Engineer: Which surface of the target does the binder cover, and what are the sequences?

Analyst: The target is an Aeromonas protein containing an integrase arm-type DNA-binding domain. The binder, a 64-residue minibinder, covers several strands, nearby loops and one face of a helix. The structures are computed, and every effect on binding comes from calculation rather than experiment.

Engineer: For reference, the target is: MAKDLLSDSKIKAAKPKEKDYTLSDGEGLQLRVSVQGSKLWVFKYYRPADKTRTNMSFGSYPEVPLAKARELRQGARSLLAQGIDPKAHRDEQAQAAADQQAANSATFVVVN

The starting binder, our first baseline, is: PPPPSDFDVERAILSGDPRAYEALIRALRRAVRRSRGNSEMEADNRDLLRRAERAFRRFLRRRQ

The two are predicted to dock like this:
Amino acid sequence: MAKDLLSDSKIKAAKPKEKDYTLSDGEGLQLRVSVQGSKLWVFKYYRPADKTRTNMSFGSYPEVPLAKARELRQGARSLLAQGIDPKAHRDEQAQAAADQQAANSATFVVVN
Amino acid sequence: PPPPSDFDVERAILSGDPRAYEALIRALRRAVRRSRGNSEMEADNRDLLRRAERAFRRFLRRRQ
């Protein structure tokens, strides 16, 4: 059950190749290195509802640093332990926040 | 430019700005085209595109 396999020096040293490739940090977290040299954090997991394999992206290195990617992995794994799909959860949270923002704007004229 | 991610879908939803959705959808359509020949990456980009388009339709419905 190996995790935390990457380091900033390994990530910085990762160069583009003829094909896209991945470097694993363990527990589903991977860094995808494109032929153009972009480095994208990807979390691989199985959906709780139907056990299909899927991915969730956490953003690009270095904008999302290694420590943050690991925090996001931990959060996603915690949701999975509760039977919650982390990708669906994020979309639902964003929609709820947007709905709250719209509701706040609609009621704002009532306050004097 | 960084490839689109799940954060970009979240950011568009929270922005309340139709132009953010439109820019994201354009970027995702490009990402789908560029990932042809890599079935895993293409599937990831198509999933992001589907979710962005669904979110945009929901946004437009609320404005009516």

Is S5D/G16N predicted to leave binding intact?

Analyst: No, it impairs predicted binding severely. The binder's Ser5 grazes target Leu40, Ser57 and Gly59, while its Gly16 makes no lasting contact. Aspartate adds charge at the interface edge and asparagine could restrict a loop, but the variant has no reliable pose to show which matters.

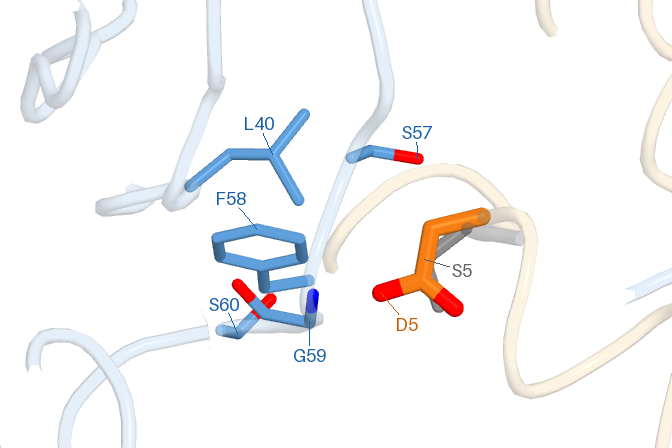
S5D overlaid on the baseline pose, with the old side chain gray, the new one orange and target Leu40, Ser57 and Gly59 blue. Here and below, any dashes link polar atoms that lie close in one sampled model; the discussion ignores those that don't recur across predictions.

Engineer: Rank S5D/M41R against the baseline: which should bind more strongly?

Analyst: The baseline, by a wide predicted margin. Binder Met41, in helix 3, rests against target Asp20. Arginine could in principle pair with that acid, yet the variant's placement is uncertain. Recurring S5D is a suspect, though never tested alone.

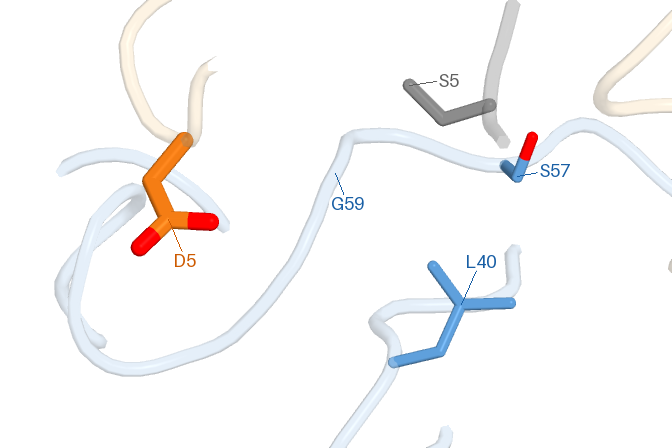
S5D overlaid on the baseline pose, beside target Leu40, Ser57 and Gly59.

Engineer: Will the target be bound less tightly after E10D/R63Q?

Analyst: Yes, far less tightly in the model. Binder Glu10, in helix 1, lies against target Arg90 and Ala94; binder Arg63 has no steady partner. Aspartate keeps the charge but is shorter and less suited to helices, which may explain why no dependable pose emerges.

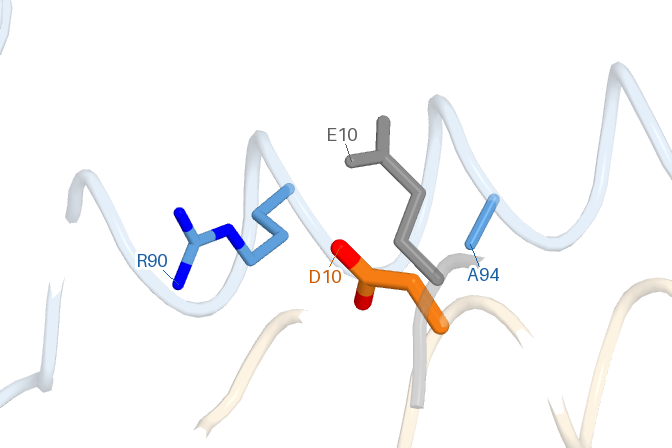
E10D beside target Arg90 and Ala94.

Engineer: Does L48F/R62Y improve predicted binding?

Analyst: No, it makes it much worse, and the docking becomes unreliable. Binder Leu48 only brushes target Ser57, while binder Arg62 forms a salt bridge with target Asp99. Tyrosine cannot supply that positive charge, and phenylalanine adds bulk, so either could be responsible.

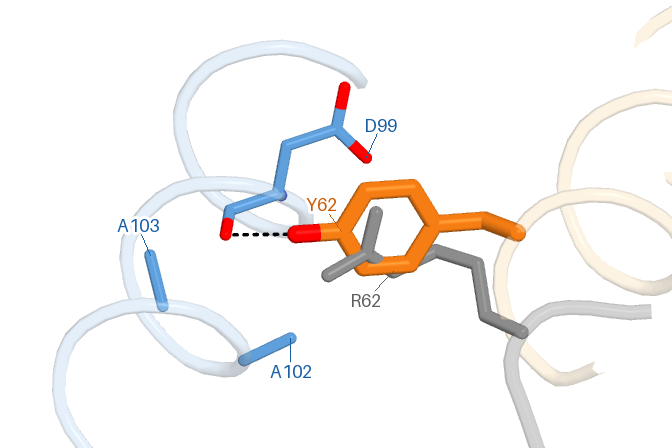
R62Y beside target Asp99, Ala102 and Ala103.

Engineer: Is P3A/E10M bad news for binding?

Analyst: Yes, very bad news in the prediction. Pro3, in the binder's opening loop, sits on target Ser38 and Leu40. Alanine gives up its rigid ring, and methionine removes the negative charge beside target Arg90. Both could contribute to the poorly defined complex.

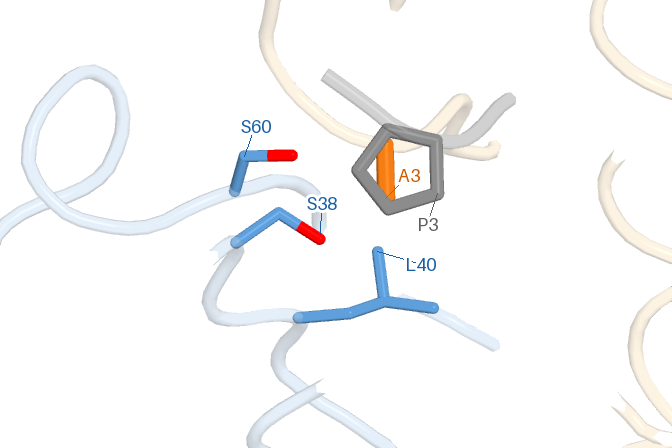
P3A beside target Ser38, Leu40 and Ser60.

Engineer: Does binding survive P3L/E40D intact?

Analyst: No, predicted binding is plainly weaker, with no trustworthy pose. Binder Glu40 forms a salt bridge with target Lys44 and a hydrogen bond with target Asn55, and a shorter aspartate may not reach them. Leucine keeps binder position 3 hydrophobic but lacks proline's rigidity.

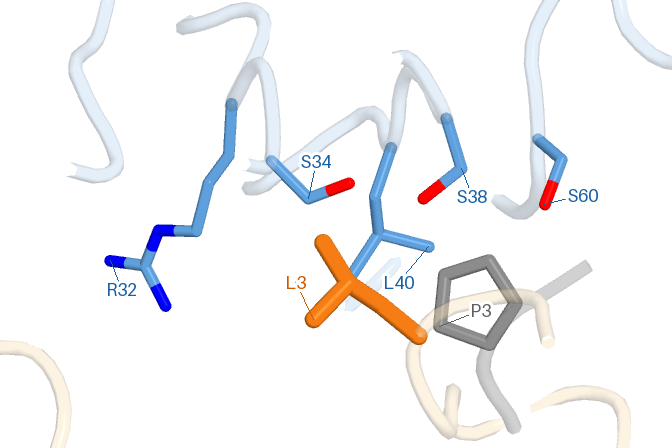
P3L beside target Arg32, Ser38 and Leu40.

Engineer: Which ranks higher, D47G/L48Q or the baseline?

Analyst: The baseline is expected to bind far more strongly. Glycine removes binder Asp47's salt bridge with target Lys87 and may loosen helix 3, while glutamine makes the neighboring position polar. The variant cannot be placed with confidence, so these remain inferences.

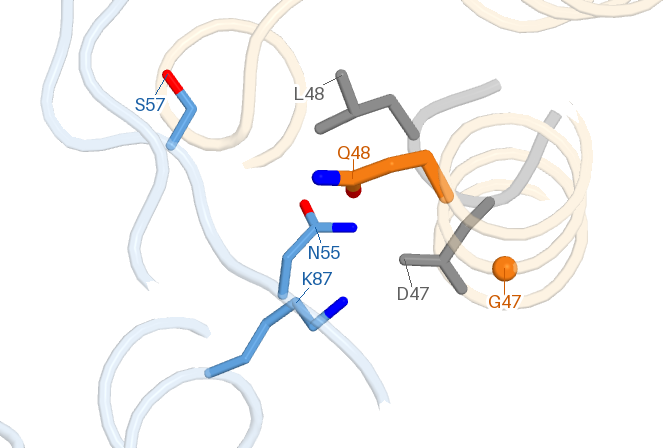
D47G/L48Q beside target Asn55, Ser57 and Lys87.

Engineer: Is the target held less tightly after D6L/I13L?

Analyst: Yes, the predicted hold is much looser and the pose unresolved. Binder Asp6 rests on target Met56 and hydrogen-bonds with both the backbone and side chain of target Ser57. Leucine's side chain cannot make such bonds. I13L also reshapes the residue lying against target Ala94 and Gln95.

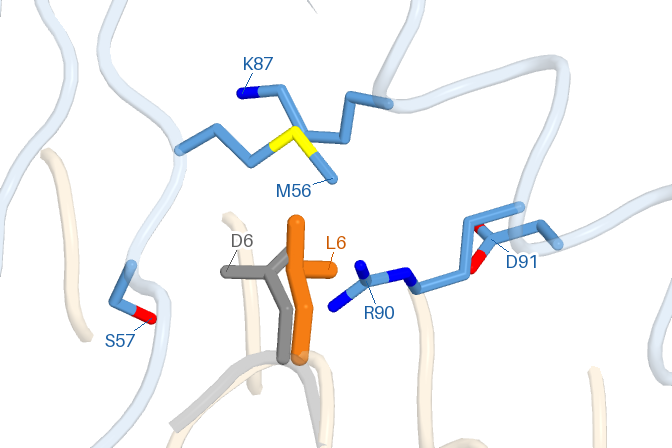
D6L overlaid on the baseline pose, beside target Met56, Ser57 and Lys87.

Engineer: Does P2T/F7Y improve binding?

Analyst: No, computed binding is far worse, with no convincing arrangement. Binder Pro2 just skims target Ser60, but binder Phe7 nestles among target Phe58, Val64, Leu72 and Arg90. Tyrosine's extra hydroxyl may crowd that pocket, although losing the proline could also matter.

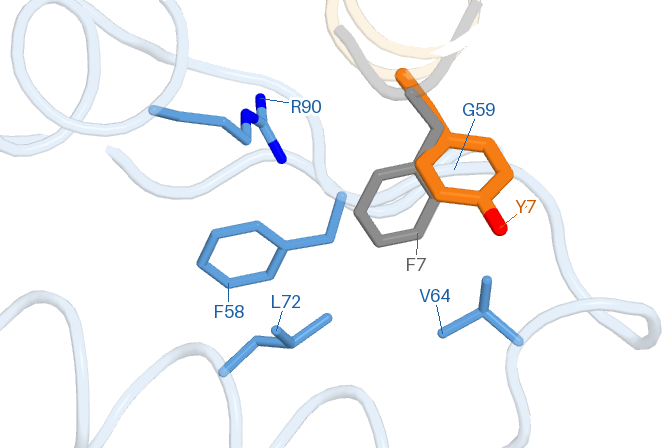
F7Y among target Phe58, Val64, Leu72 and Arg90.

Engineer: Does L14Y/A55Q spell trouble for binding?

Analyst: Yes, predicted binding clearly drops and the pose is doubtful. Binder Leu14 leans on target Ala94, where a large aromatic ring may fit poorly. Binder Ala55 has no regular target contact, but glutamine there could affect the binder's own packing.

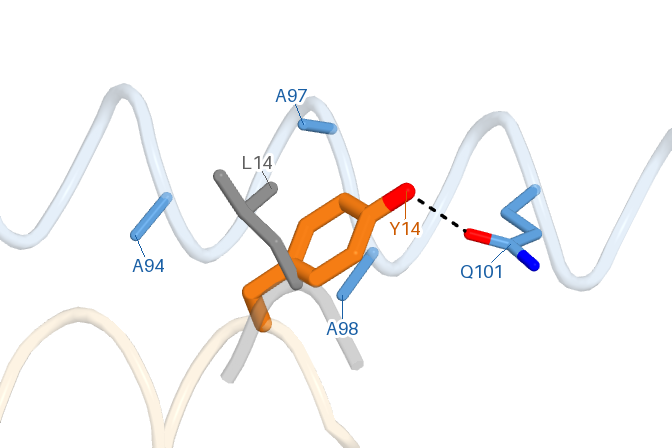
L14Y beside target Ala94, Ala97, Ala98 and Gln101.

Engineer: Does D6E/I13A leave binding intact?

Analyst: No, it badly impairs modelled binding, leaving no secure pose. Glutamate retains binder Asp6's charge, but its extra length may misalign the hydrogen bonds to target Ser57. Alanine offers less surface to target Ala94 and Gln95. Binder positions 6 and 13 again change together, so their effects are inseparable.

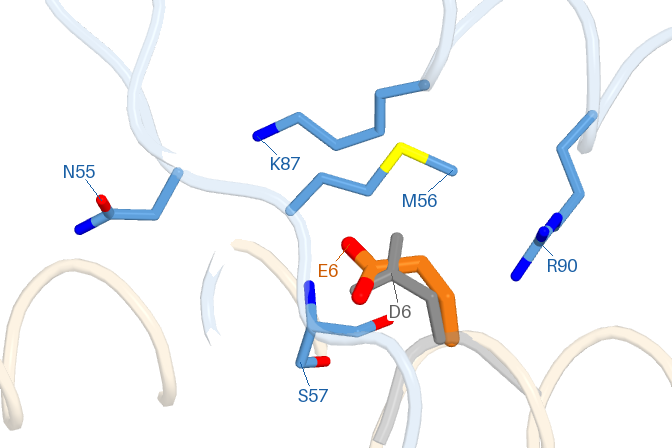
D6E overlaid on the baseline pose, beside target Asn55, Met56 and Ser57.

Engineer: Rank E53L/F56Y against the baseline: which binds more strongly?

Analyst: The variant appears stronger in the prediction and becomes the baseline. Neither helix 3 position keeps contact with the target, before or after. Elsewhere, binder Glu40 gains a salt bridge with target Arg53. The substitutions may influence how the helices settle, but their own contacts do not explain the gain.

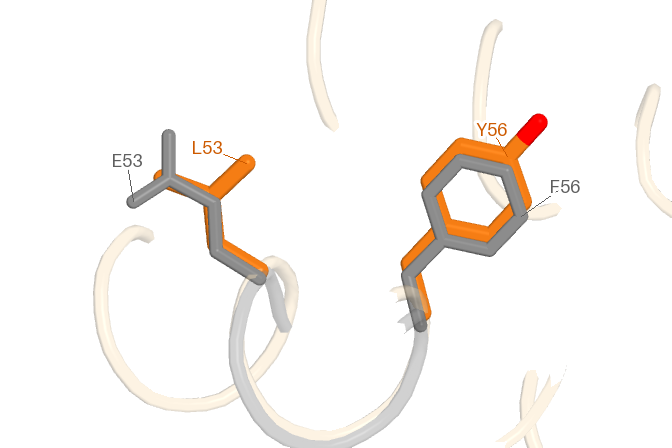
E53L/F56Y, with no target residue close enough to be drawn.

Engineer: Will E10D/M41R, added to that baseline, loosen binding?

Analyst: Yes, greatly, according to the model, and the placement turns ambiguous. Binder Met41 now lies against target Arg32 as well as Asp20, so an arginine could be repelled by one even while attracted to the other. E10D also shortens the side chain resting on target Arg90.

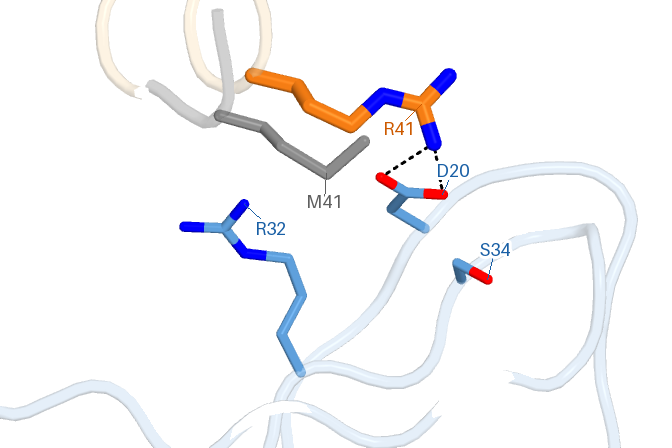
M41R beside target Asp20, Arg32 and Ser34.

Engineer: Does E10D/G16N improve binding?

Analyst: No, predicted binding falls steeply, without a credible pose. Binder Gly16 still has no stable target partner. E10D has now fared poorly with three different companions, suggesting that glutamate's reach toward target Arg90 matters, although each companion could do its own damage.

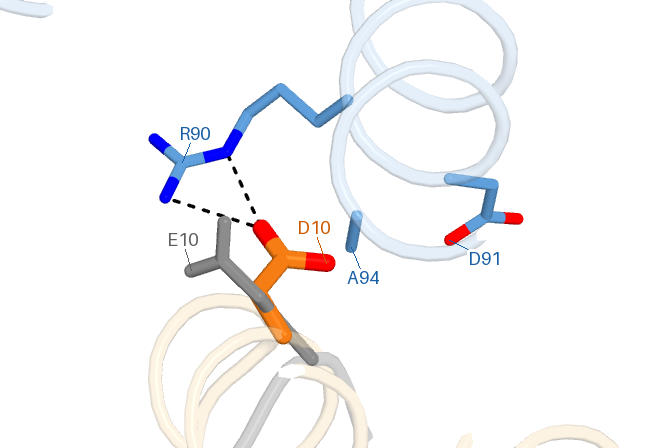
E10D beside target Arg90, Asp91 and Ala94.

Engineer: Is F7N/N38A bad news for binding?

Analyst: No, the prediction is good news, and both substitutions join the baseline. Binder Phe7 was packed against target Phe58, Leu72 and Arg90; Asn7 instead hydrogen-bonds to the Phe58 backbone and to Arg90. A small amide seems to suit the polar groups at this partly hydrophobic site. Binder Glu10 also gains a salt bridge with target Arg90.

Engineer: Is anything lost, and which substitution earns the credit?

Analyst: Binder Glu40 loses its links to target Arg53 and Asn55, and binder Asp44 stops packing against that asparagine. Binder position 38, in a loop, stays out of steady contact, so F7N is the more direct explanation, but no variant isolates it.

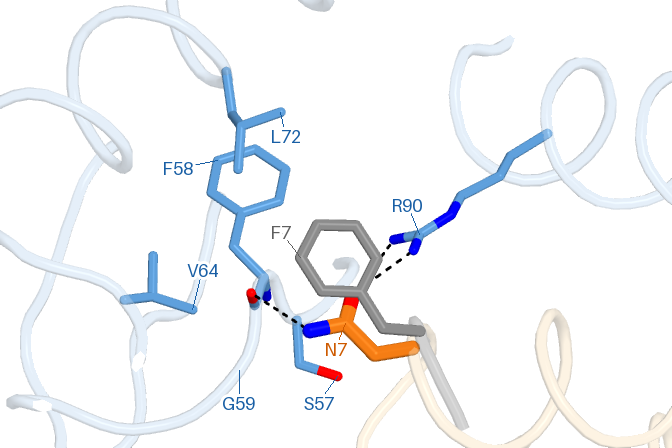
F7N among target Phe58, Val64, Leu72 and Arg90.

Engineer: Is binding intact after R51M/R58H?

Analyst: No, it is predicted to suffer heavily, and the docking is uncertain. Binder Arg51 lies against like-charged target Lys87 but pairs with target Asp91. Binder Arg58 rests on target Gln95 and pairs with target Asp99. Methionine and mostly neutral histidine give up those salt bridges, which probably outweighs any relief from repulsion.

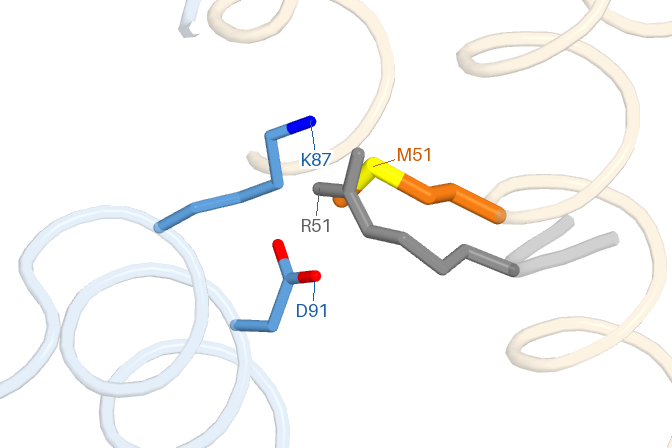
R51M beside target Lys87 and Asp91.

Engineer: How does N7D/E10P rank against the baseline?

Analyst: The baseline is predicted to bind much more strongly, and the variant finds no clear pose. Aspartate lacks binder Asn7's amide hydrogen donor, which the target's Phe58 backbone may need. Proline removes the salt bridge with target Arg90 and probably distorts helix 1.

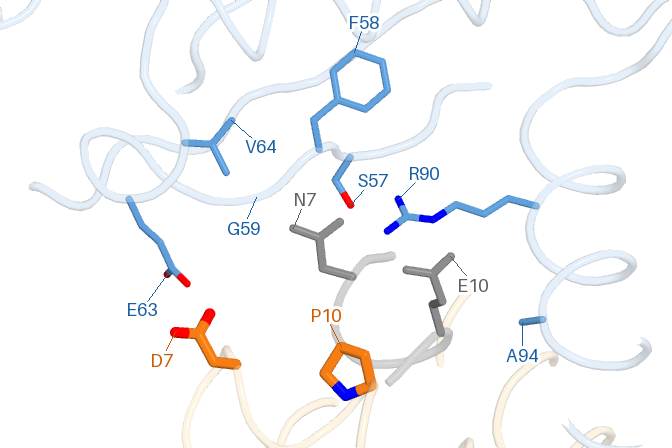
N7D/E10P overlaid on the baseline pose, beside target Phe58, Arg90 and Ala94.

Engineer: Which design is best overall?

Analyst: The one carrying F7N/N38A/E53L/F56Y. It has a confidently modelled interface and is predicted to bind far better than the starting binder.

Its sequence is: PPPPSDNDVERAILSGDPRAYEALIRALRRAVRRSRGASEMEADNRDLLRRALRAYRRFLRRRQ

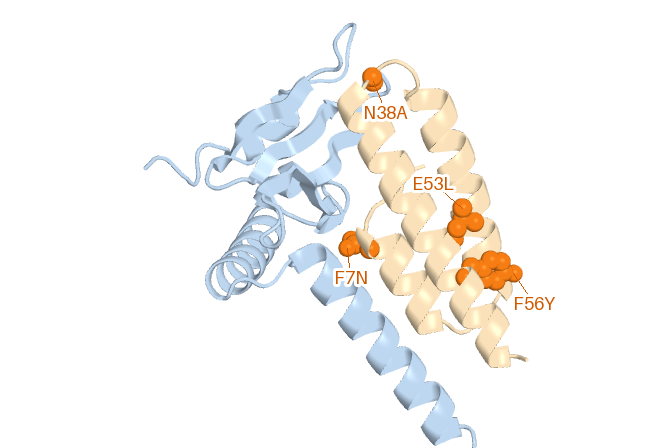
The whole final complex, with the target pale blue, the binder pale orange and side chains that differ from the start as orange spheres.

Engineer: What does this target want from a binder?

Analyst: The predictions favor short polar side chains against the strand holding target Ser57 and Phe58: binder Asp6 for the serine, and Asn7 for the Phe58 backbone and nearby Arg90. They favor a full-length glutamate at binder position 10 for that same arginine. Around this center, binder Pro3 covers target Ser38 and Leu40, while aliphatic Ile13 and Leu14 cover target Ala94.

Along helix 3, they favor complementary charges. Binder Glu40, Asp44 and Asp47 meet target Lys44, Arg32 and Lys87, respectively. Binder Arg51 meets target Asp91, and binder Arg58 and Arg62 meet target Asp99. Neutral binder Met41 lies against the oppositely charged target Asp20 and Arg32.

Engineer: And what should a design avoid?

Analyst: The predictions discourage changing the length of the contacting acids, removing salt-bridge partners, adding charge at binder positions 5 or 41, putting tyrosine at 7 or 14, and placing glycine or proline within the helices. Every substitution comes paired with another, so these are cautions rather than proven individual effects.